The target was a bacterial cysteine methyltransferase, or possibly one domain of it. Its binding site was a mostly helical surface with adjoining loops, where hydrophobic side chains lay among charged ones. All structures here were computed, and whether a change helped or hurt binding was a prediction that no experiment checked.

Target sequence: MSFFKEVYRVVKKIPKGKVLSYGQVAAMLGNPRAARQVGWALNGLQKSEKGMTETPWWRVVNKVGYLSIRGDDPTVKFLQRELLEKEGIKVSEEMVVDMDVYGWRQ

Starting design, a 70-residue minibinder: QKKKRKEDAKYIKRMYKRYQKRRKKKGKKKKTAEDRYIDFLLSQFLIVAKSGKNDDVYEVLFSLLKRRLS

In silico complex, binder last:
Amino acid sequence: MSFFKEVYRVVKKIPKGKVLSYGQVAAMLGNPRAARQVGWALNGLQKSEKGMTETPWWRVVNKVGYLSIRGDDPTVKFLQRELLEKEGIKVSEEMVVDMDVYGWRQ
Amino acid sequence: QKKKRKEDAKYIKRMYKRYQKRRKKKGKKKKTAEDRYIDFLLSQFLIVAKSGKNDDVYEVLFSLLKRRLS
């Protein structure tokens, strides 16, 4: 199974209303140093059918809770905020989620 | 529920056509970052609408498109 598909498998497990960091996803895959590669896998979902129907890429944030996802359009983080807020996750004006409240502890 | 999503998709497609016409009347030849983001949202909205899945994502995309295309 490719690394990207392994990332998608882990991200699919994140429950509605919870988040993980890129590093936490990488650690769950047995490669805690691969946070950047996790980010690359999730950027690939922004333009894919599976990203909106199967794999909740918006539930992944950085280690301090900042909405750091990148893409061709810098407004994609605003879509991420809207999706998180729809799930009941509070996002601050600084684009930060409280990881103590919303972090998934599996 | 599929009937509602089909009607919503027709409505969004009409709004998108009006948005494109407004851009042409203003003499805009080149897509802006906003135009590209709207195209992205539209493509994702149509996918989710056709799937019949994920009501939360559907509602977010529909609301965003209504606001940005109006």
């Amino acid at each position: 199974m490719s690394f990207f598909k392994e990332v998608y498998r882990v991200v699919k497990k994140i429950p509605k209303g919870k988040v993980l960091s890129y590093g936490q996803v990488a650690a769950m895959l047995g490669n805690p140093r691969a946070a950047r590669q996790v980010g690359w896998a999730l950027n690939g979902l922004q333009k894919s059918e599976k990203g909106m129907t199967e794999t909740p890429w918006w539930r992944v944030v950085n280690k301090v809770g900042y909405l750091s996802i990148r893409g061709d359009d810098p407004t994609v983080k605003f879509l991420q905020r809207e999706l998180l807020e729809k799930e009941g996750i509070k996002v601050s004006e600084e684009m930060v989620v409280d990881m103590d409240v919303y972090g998934w502890r599996q | 529920q599929k009937k509602k999503r089909k009607e919503d998709a027709k409505y969004i497609k009409r709004m998108y056509k009006r948005y494109q016409k407004r851009r042409k009347k203003k003499g805009k030849k080149k897509k802006t970052a906003e135009d590209r983001y709207i195209d992205f949202l539209l493509s994702q909205f149509l996918i989710v609408a056709k799937s019949g899945k994920n009501d939360d994502v559907y509602e977010v995309l529909f609301s965003l498109l209504k606001r940005r295309l109006s």

The binder met the target with its second and third helices. Helix 2 lay against the target's Gln46, Glu49, Met52, Thr75, Val76 and Leu79. Helix 3 covered the target's Trp58 and Leu83 and formed salt bridges with Lys16, Glu82 and Lys86. Each trial applied substitutions to the running best and was compared with it.

The first trial was F40L, in helix 2, where the binder's phenylalanine had rested on the target's Gln46. The variant was predicted to bind better and became the running best. Leucine packed against the target's Val76 and Leu79, and the binder's Tyr37 gained contact with Phe78 and Leu79. Although some contacts elsewhere were lost, these hydrophobic partners probably suited a nonpolar side chain better than glutamine had.

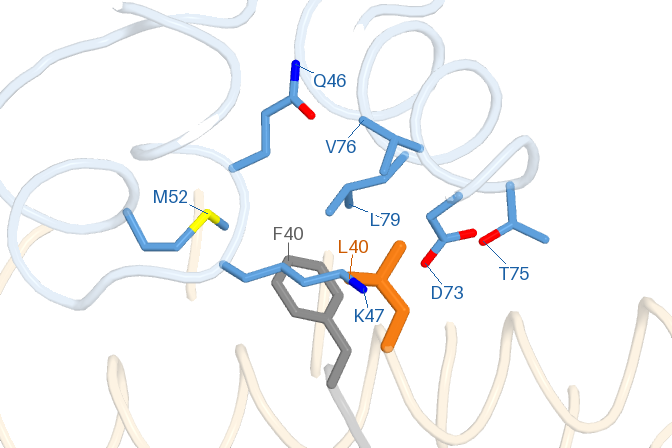
F40L is shown near the target's Gln46, Val76 and Leu79, with the old side chain gray, the new one orange and target residues blue. In every panel, a dashed line is a polar contact in that particular model; only those that persist from model to model count as bonds in the text.

Next came L40I+D56H. Leu40 had been packing on the target's Val76 and Leu79, while Asp56, in helix 3, paired with Lys16 and lay against Lys86. The pair was predicted to bind far worse. Ile40 touched the target's Asp73 instead, and His56 only grazed the lysines. Lost packing, the lost salt bridge or both could have been responsible.

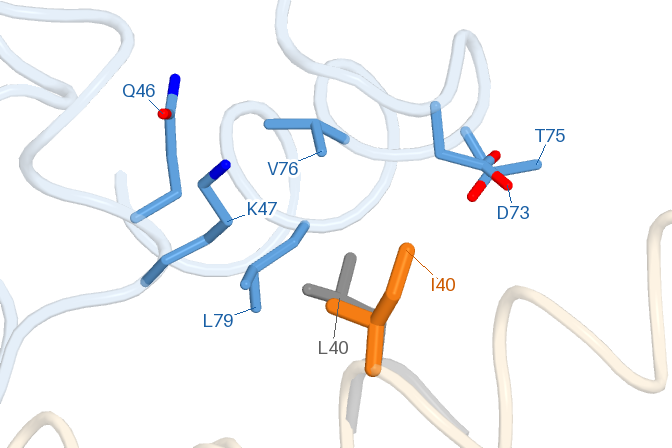
L40I is shown with the target's Asp73, Val76 and Leu79.

In L41A+L64K, the binder's Leu41 had only brushed the target's Leu79, and Leu64, in helix 3, had packed on Glu82. Predicted binding was far worse. Ala41 made no lasting target contact, while Lys64 formed a salt bridge with Glu82. The new charge pair evidently did not offset the cost, possibly that of removing leucines that supported the binder's own helices.

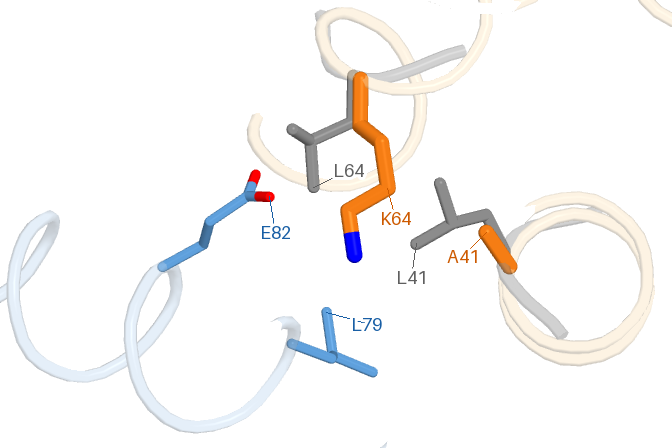
L41A+L64K is shown with the target's Leu79 and Glu82.

V48E replaced a helix 2 valine that sat on the target's Met52. This variant was predicted to bind far worse. It could not be placed on the target with confidence, so its contacts were unknown. Burying a carboxylate against methionine, near the target's acidic Glu49, would plausibly be costly.

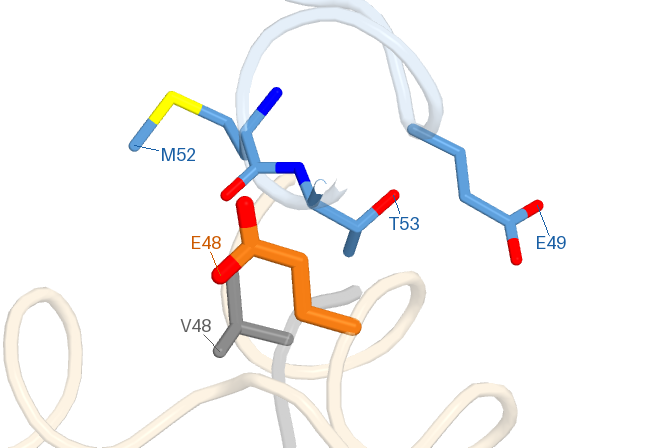
V48E, laid onto the earlier design's pose, is shown with the target's Glu49, Met52 and Thr53.

A33L changed a helix 2 alanine that scarcely reached the target's Thr75. The design was predicted to bind better, and the substitution was carried forward. Leucine reached the target's Pro74, Thr75 and Phe78, and the binder's Arg36 gained a hydrogen bond to the backbone of Asp72. The larger side chain probably covered nonpolar surface that alanine had left open.

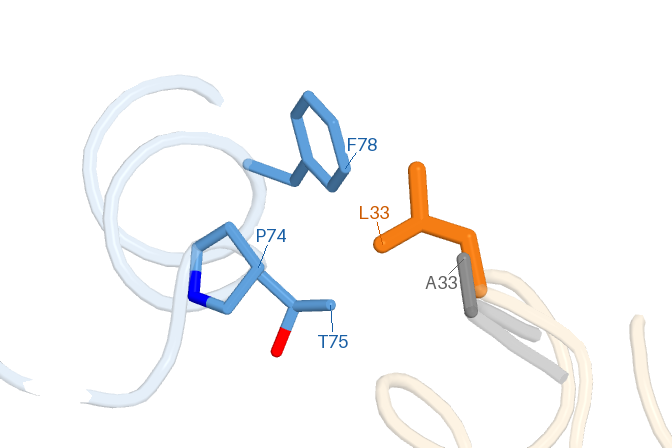
A33L is shown with the target's Pro74, Thr75 and Phe78.

D56S+V57I altered neighbors in helix 3: the aspartate paired with the target's Lys16, and a valine packed on Trp58 and Leu83. Together they were predicted to bind worse. Ile57 kept its partners and added the target's Met52, but Ser56 lost the salt bridge, and the binder's Val60 left Glu82. Lost charge pairing or crowding at position 57 might explain the result.

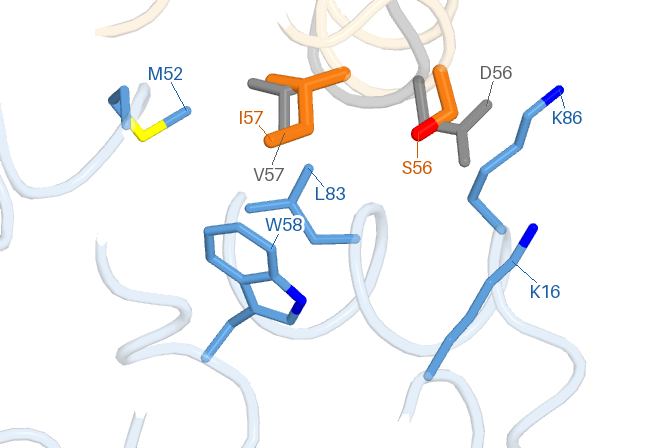
D56S+V57I is shown with the target's Lys16, Met52, Trp58 and Leu83.

With I47L+L64M, the residues replaced were a helix 2 isoleucine lying on the target's Glu49 and the leucine on Glu82. The prediction was for worse binding. Leu47 only skimmed the target's Lys47, Ser48 and Glu49, whereas Met64 stayed on Glu82. Looser packing at binder position 47 was a possible cause, but neither substitution was tested alone.

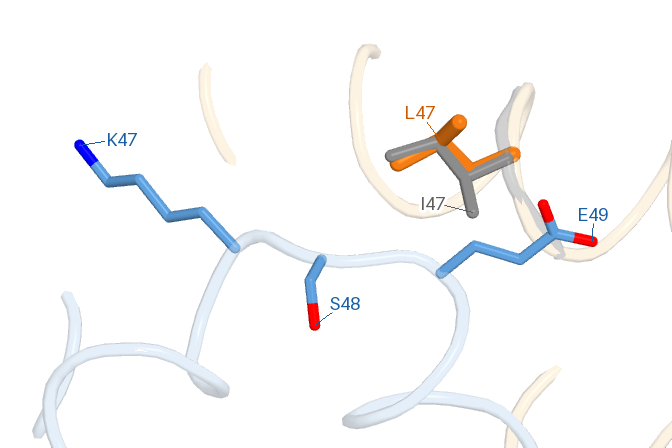
I47L is shown with the target's Lys47, Ser48 and Glu49.

I47M then replaced the same isoleucine on the target's Glu49 by itself. It was predicted to bind about the same and was not kept. Methionine lay across the target's Ser48 and Glu49, where extra contact with a polar surface apparently offered little.

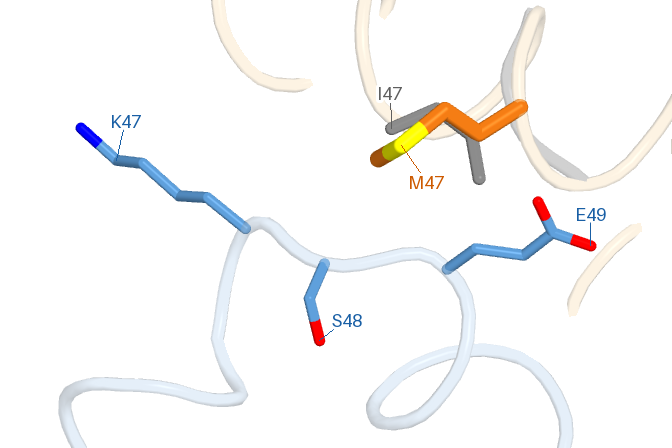
I47M is shown with the target's Lys47, Ser48 and Glu49.

V48I returned to the valine on the target's Met52. Predicted binding was essentially unchanged, and valine stayed. Isoleucine held Met52 and also reached the target's Thr53. The position seemed to tolerate an extra methylene group as long as it remained nonpolar.

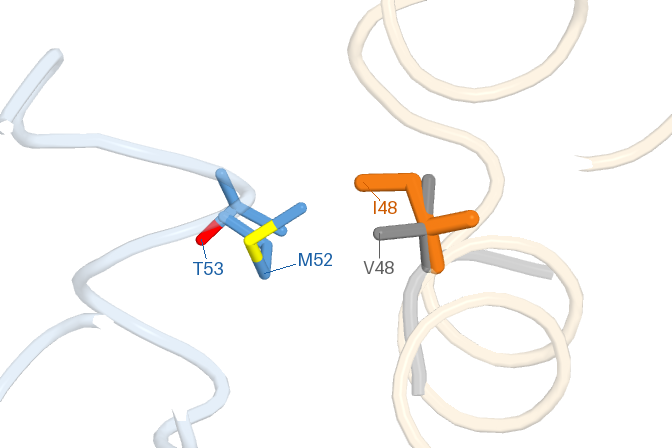
V48I is shown with the target's Met52 and Thr53.

L40K exchanged a leucine that by now contacted the target's Lys47, Thr75, Val76 and Leu79. The variant was predicted to bind far worse. Lysine formed a salt bridge with the target's Asp73, while the binder's Leu33 lost Phe78 and Tyr37 lost Leu79. That charge pair was probably poor compensation for disrupting a cluster of hydrophobic contacts.

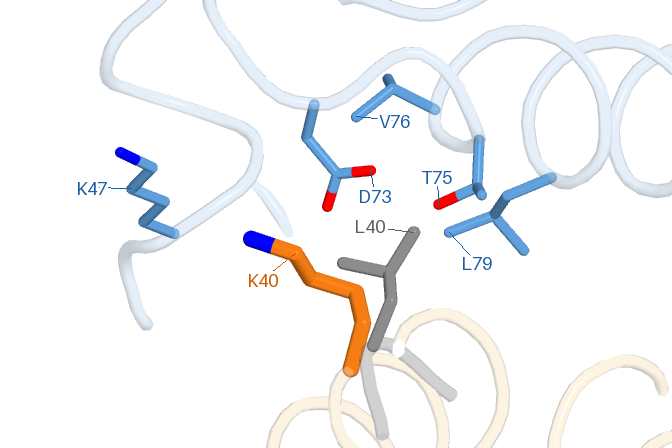
L40K is shown with the target's Asp73, Val76 and Leu79.

M15L lay in helix 1, where methionine had no persistent contact with the target. The design was predicted to bind much as before and was set aside. Leucine made no steady contact either, as expected for a conservative change away from the interface.

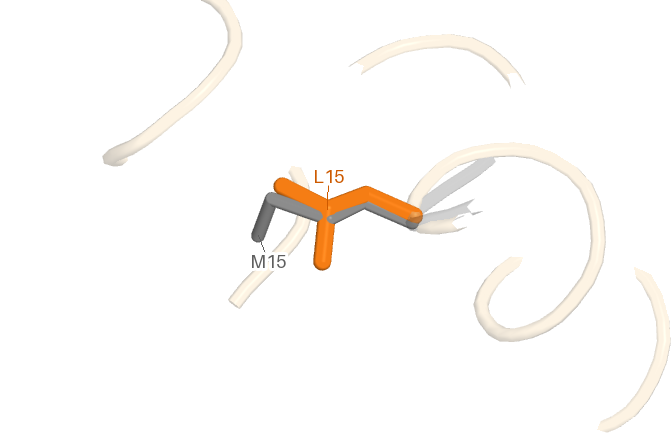
M15L is shown with no target residue close enough to be drawn.

L64F put an aromatic ring in place of the leucine on the target's Glu82. The outcome was far worse predicted binding. Phenylalanine still packed on Glu82, and the binder even gained polar contacts elsewhere, so the contacts did not explain the drop. The rigid ring may have fitted poorly there.

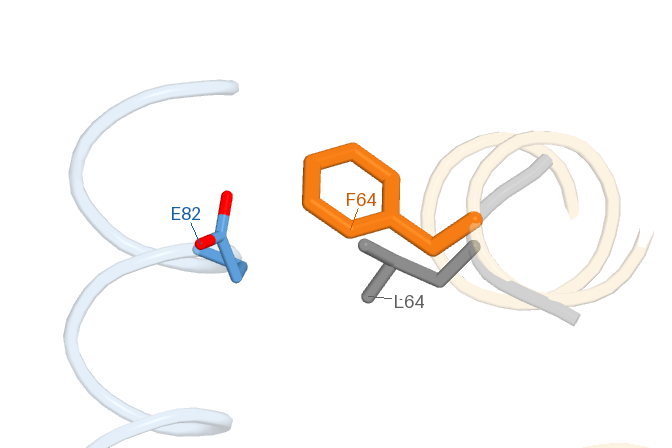
L64F is shown with the target's Glu82.

I47M+N54G combined a change at the isoleucine on the target's Glu49 with one in the binder's loop between helices 2 and 3, where Asn54 hydrogen-bonded to the backbone of the target's Met52. The pair was predicted to bind better and became the running best. Met47 covered the target's Ser48, Glu49 and Met52, while Gly54 gave up the hydrogen bond and only brushed Thr53. The binder's Val48, Ser51 and Val57 gained contact with Thr53, Glu49 and Met52, respectively. Since I47M alone had made little difference, glycine probably mattered, by itself or together with methionine, perhaps by letting the loop settle closer.

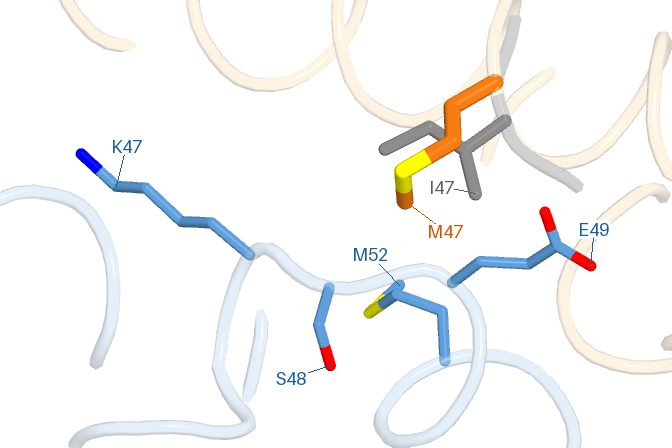
I47M is shown with the target's Ser48, Glu49 and Met52.

L40I was then tried alone, replacing the leucine on the target's Lys47, Thr75, Val76 and Leu79. It was predicted to bind worse. Isoleucine again touched the target's Asp73 instead, and the binder's Leu33 and Tyr37 lost some packing. Because isoleucine is leucine's isomer, shape was the likely issue: branching next to the backbone may have kept it from the hydrophobic patch.

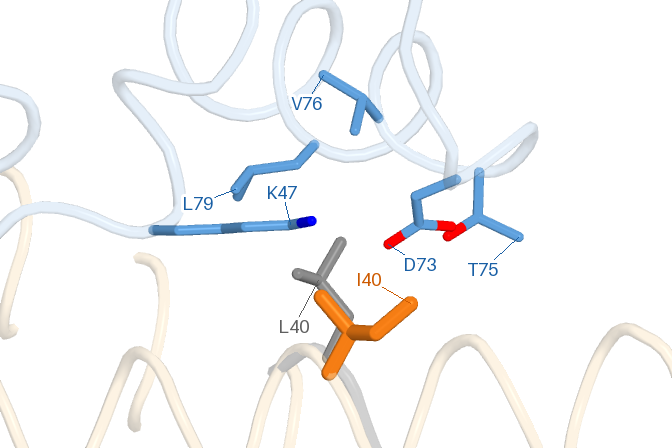
L40I is shown with the target's Asp73, Thr75, Val76 and Leu79.

L61N changed a helix 3 leucine that made only glancing contact with the target's Met52 and Leu79. Binding was predicted to be far worse. Asparagine still grazed Leu79, but the binder's Leu33, Leu40 and Gln44 lost contacts, and Asp56 came near the target's like-charged Glu87. Such scattered effects suggested that Leu61 helped hold the binder's helices in position.

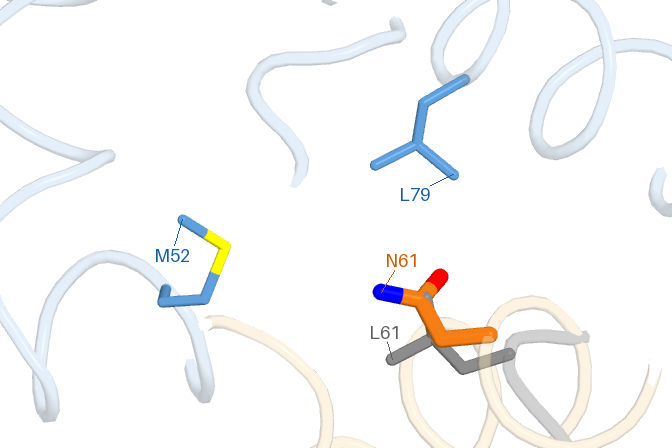
L61N is shown with the target's Met52 and Leu79.

V57L enlarged the valine nestled among the target's Met52, Trp58 and Leu83. This design was predicted to bind worse. Leucine kept Met52 and Leu83 but lost Trp58, and helix 2 lost contacts with the target's Pro74 and Lys47. As with the earlier isoleucine, a larger side chain may have fitted this space less well.

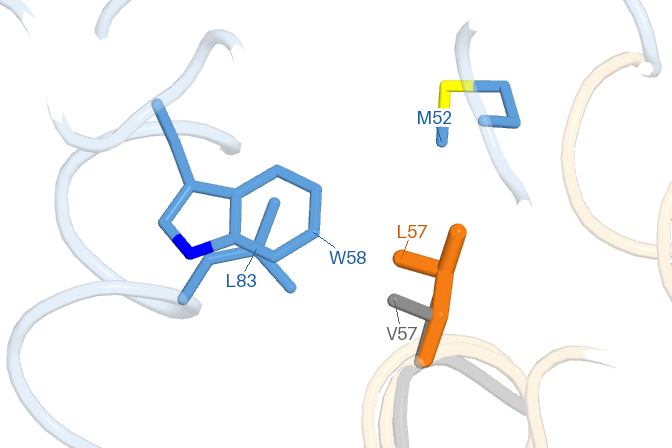
V57L is shown with the target's Met52, Trp58 and Leu83.

L33R+L64F replaced the leucine on the target's Pro74, Thr75 and Phe78 and the one on Glu82. The combination was predicted to bind far worse. Arg33 hardly touched the target's Asp73 and Pro74. Phe64 spread over Phe78, Leu79 and Glu82, while the binder's Tyr37 lost Phe78 and Leu79, as though displaced. L64F had already fared badly alone, so arginine's share was uncertain.

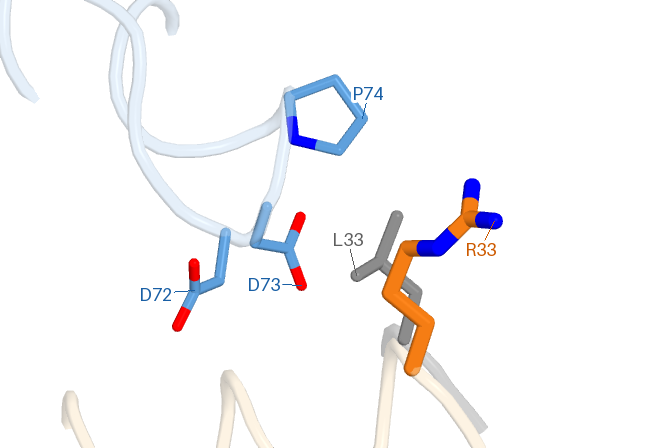
L33R is shown with the target's Asp72, Asp73 and Pro74, the old binder having been laid onto the new pose.

The best design overall carried A33L+F40L+I47M+N54G. It was predicted to bind far better than the starting design, and its interface was modelled with confidence.

Final sequence: QKKKRKEDAKYIKRMYKRYQKRRKKKGKKKKTLEDRYIDLLLSQFLMVAKSGKGDDVYEVLFSLLKRRLS

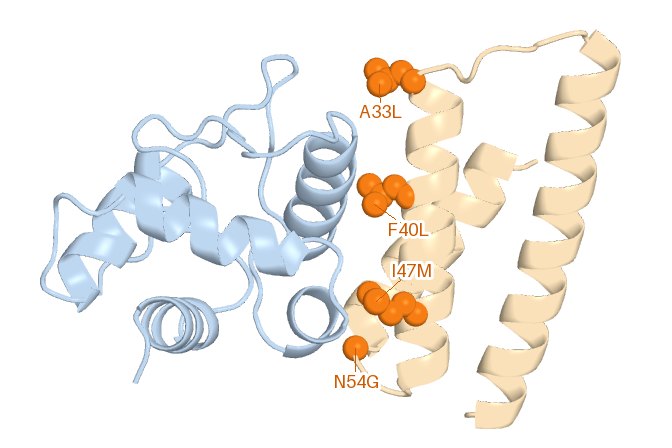
The final complex is shown with the target pale blue, the binder pale orange and the side chains that differ from the start as orange spheres.

For this target, the predictions favored nonpolar side chains of the right shape on two patches. Along the target's Pro74, Thr75, Val76, Phe78 and Leu79, they favored leucines at binder positions 33 and 40, flanking Tyr37. Around the target's Met52, Trp58 and Leu83, they favored valine or isoleucine at binder position 48, valine at 57, and Met47 together with Gly54, with Val60 alongside. Leucine remained the preferred residue at 61 and 64. At the edges, the binder's Lys53, Asp56 and Arg67 paired with the target's Glu54, Lys16 and Glu82, though none of these salt bridges was tested in isolation.

The predictions disfavored charge at binder positions 40 and 48, isoleucine or phenylalanine at 40, extra bulk at 57, asparagine at 61 and an aromatic ring at 64. They also argued against trading a well-packed leucine for a salt bridge, since both designs that did so were predicted to bind far worse.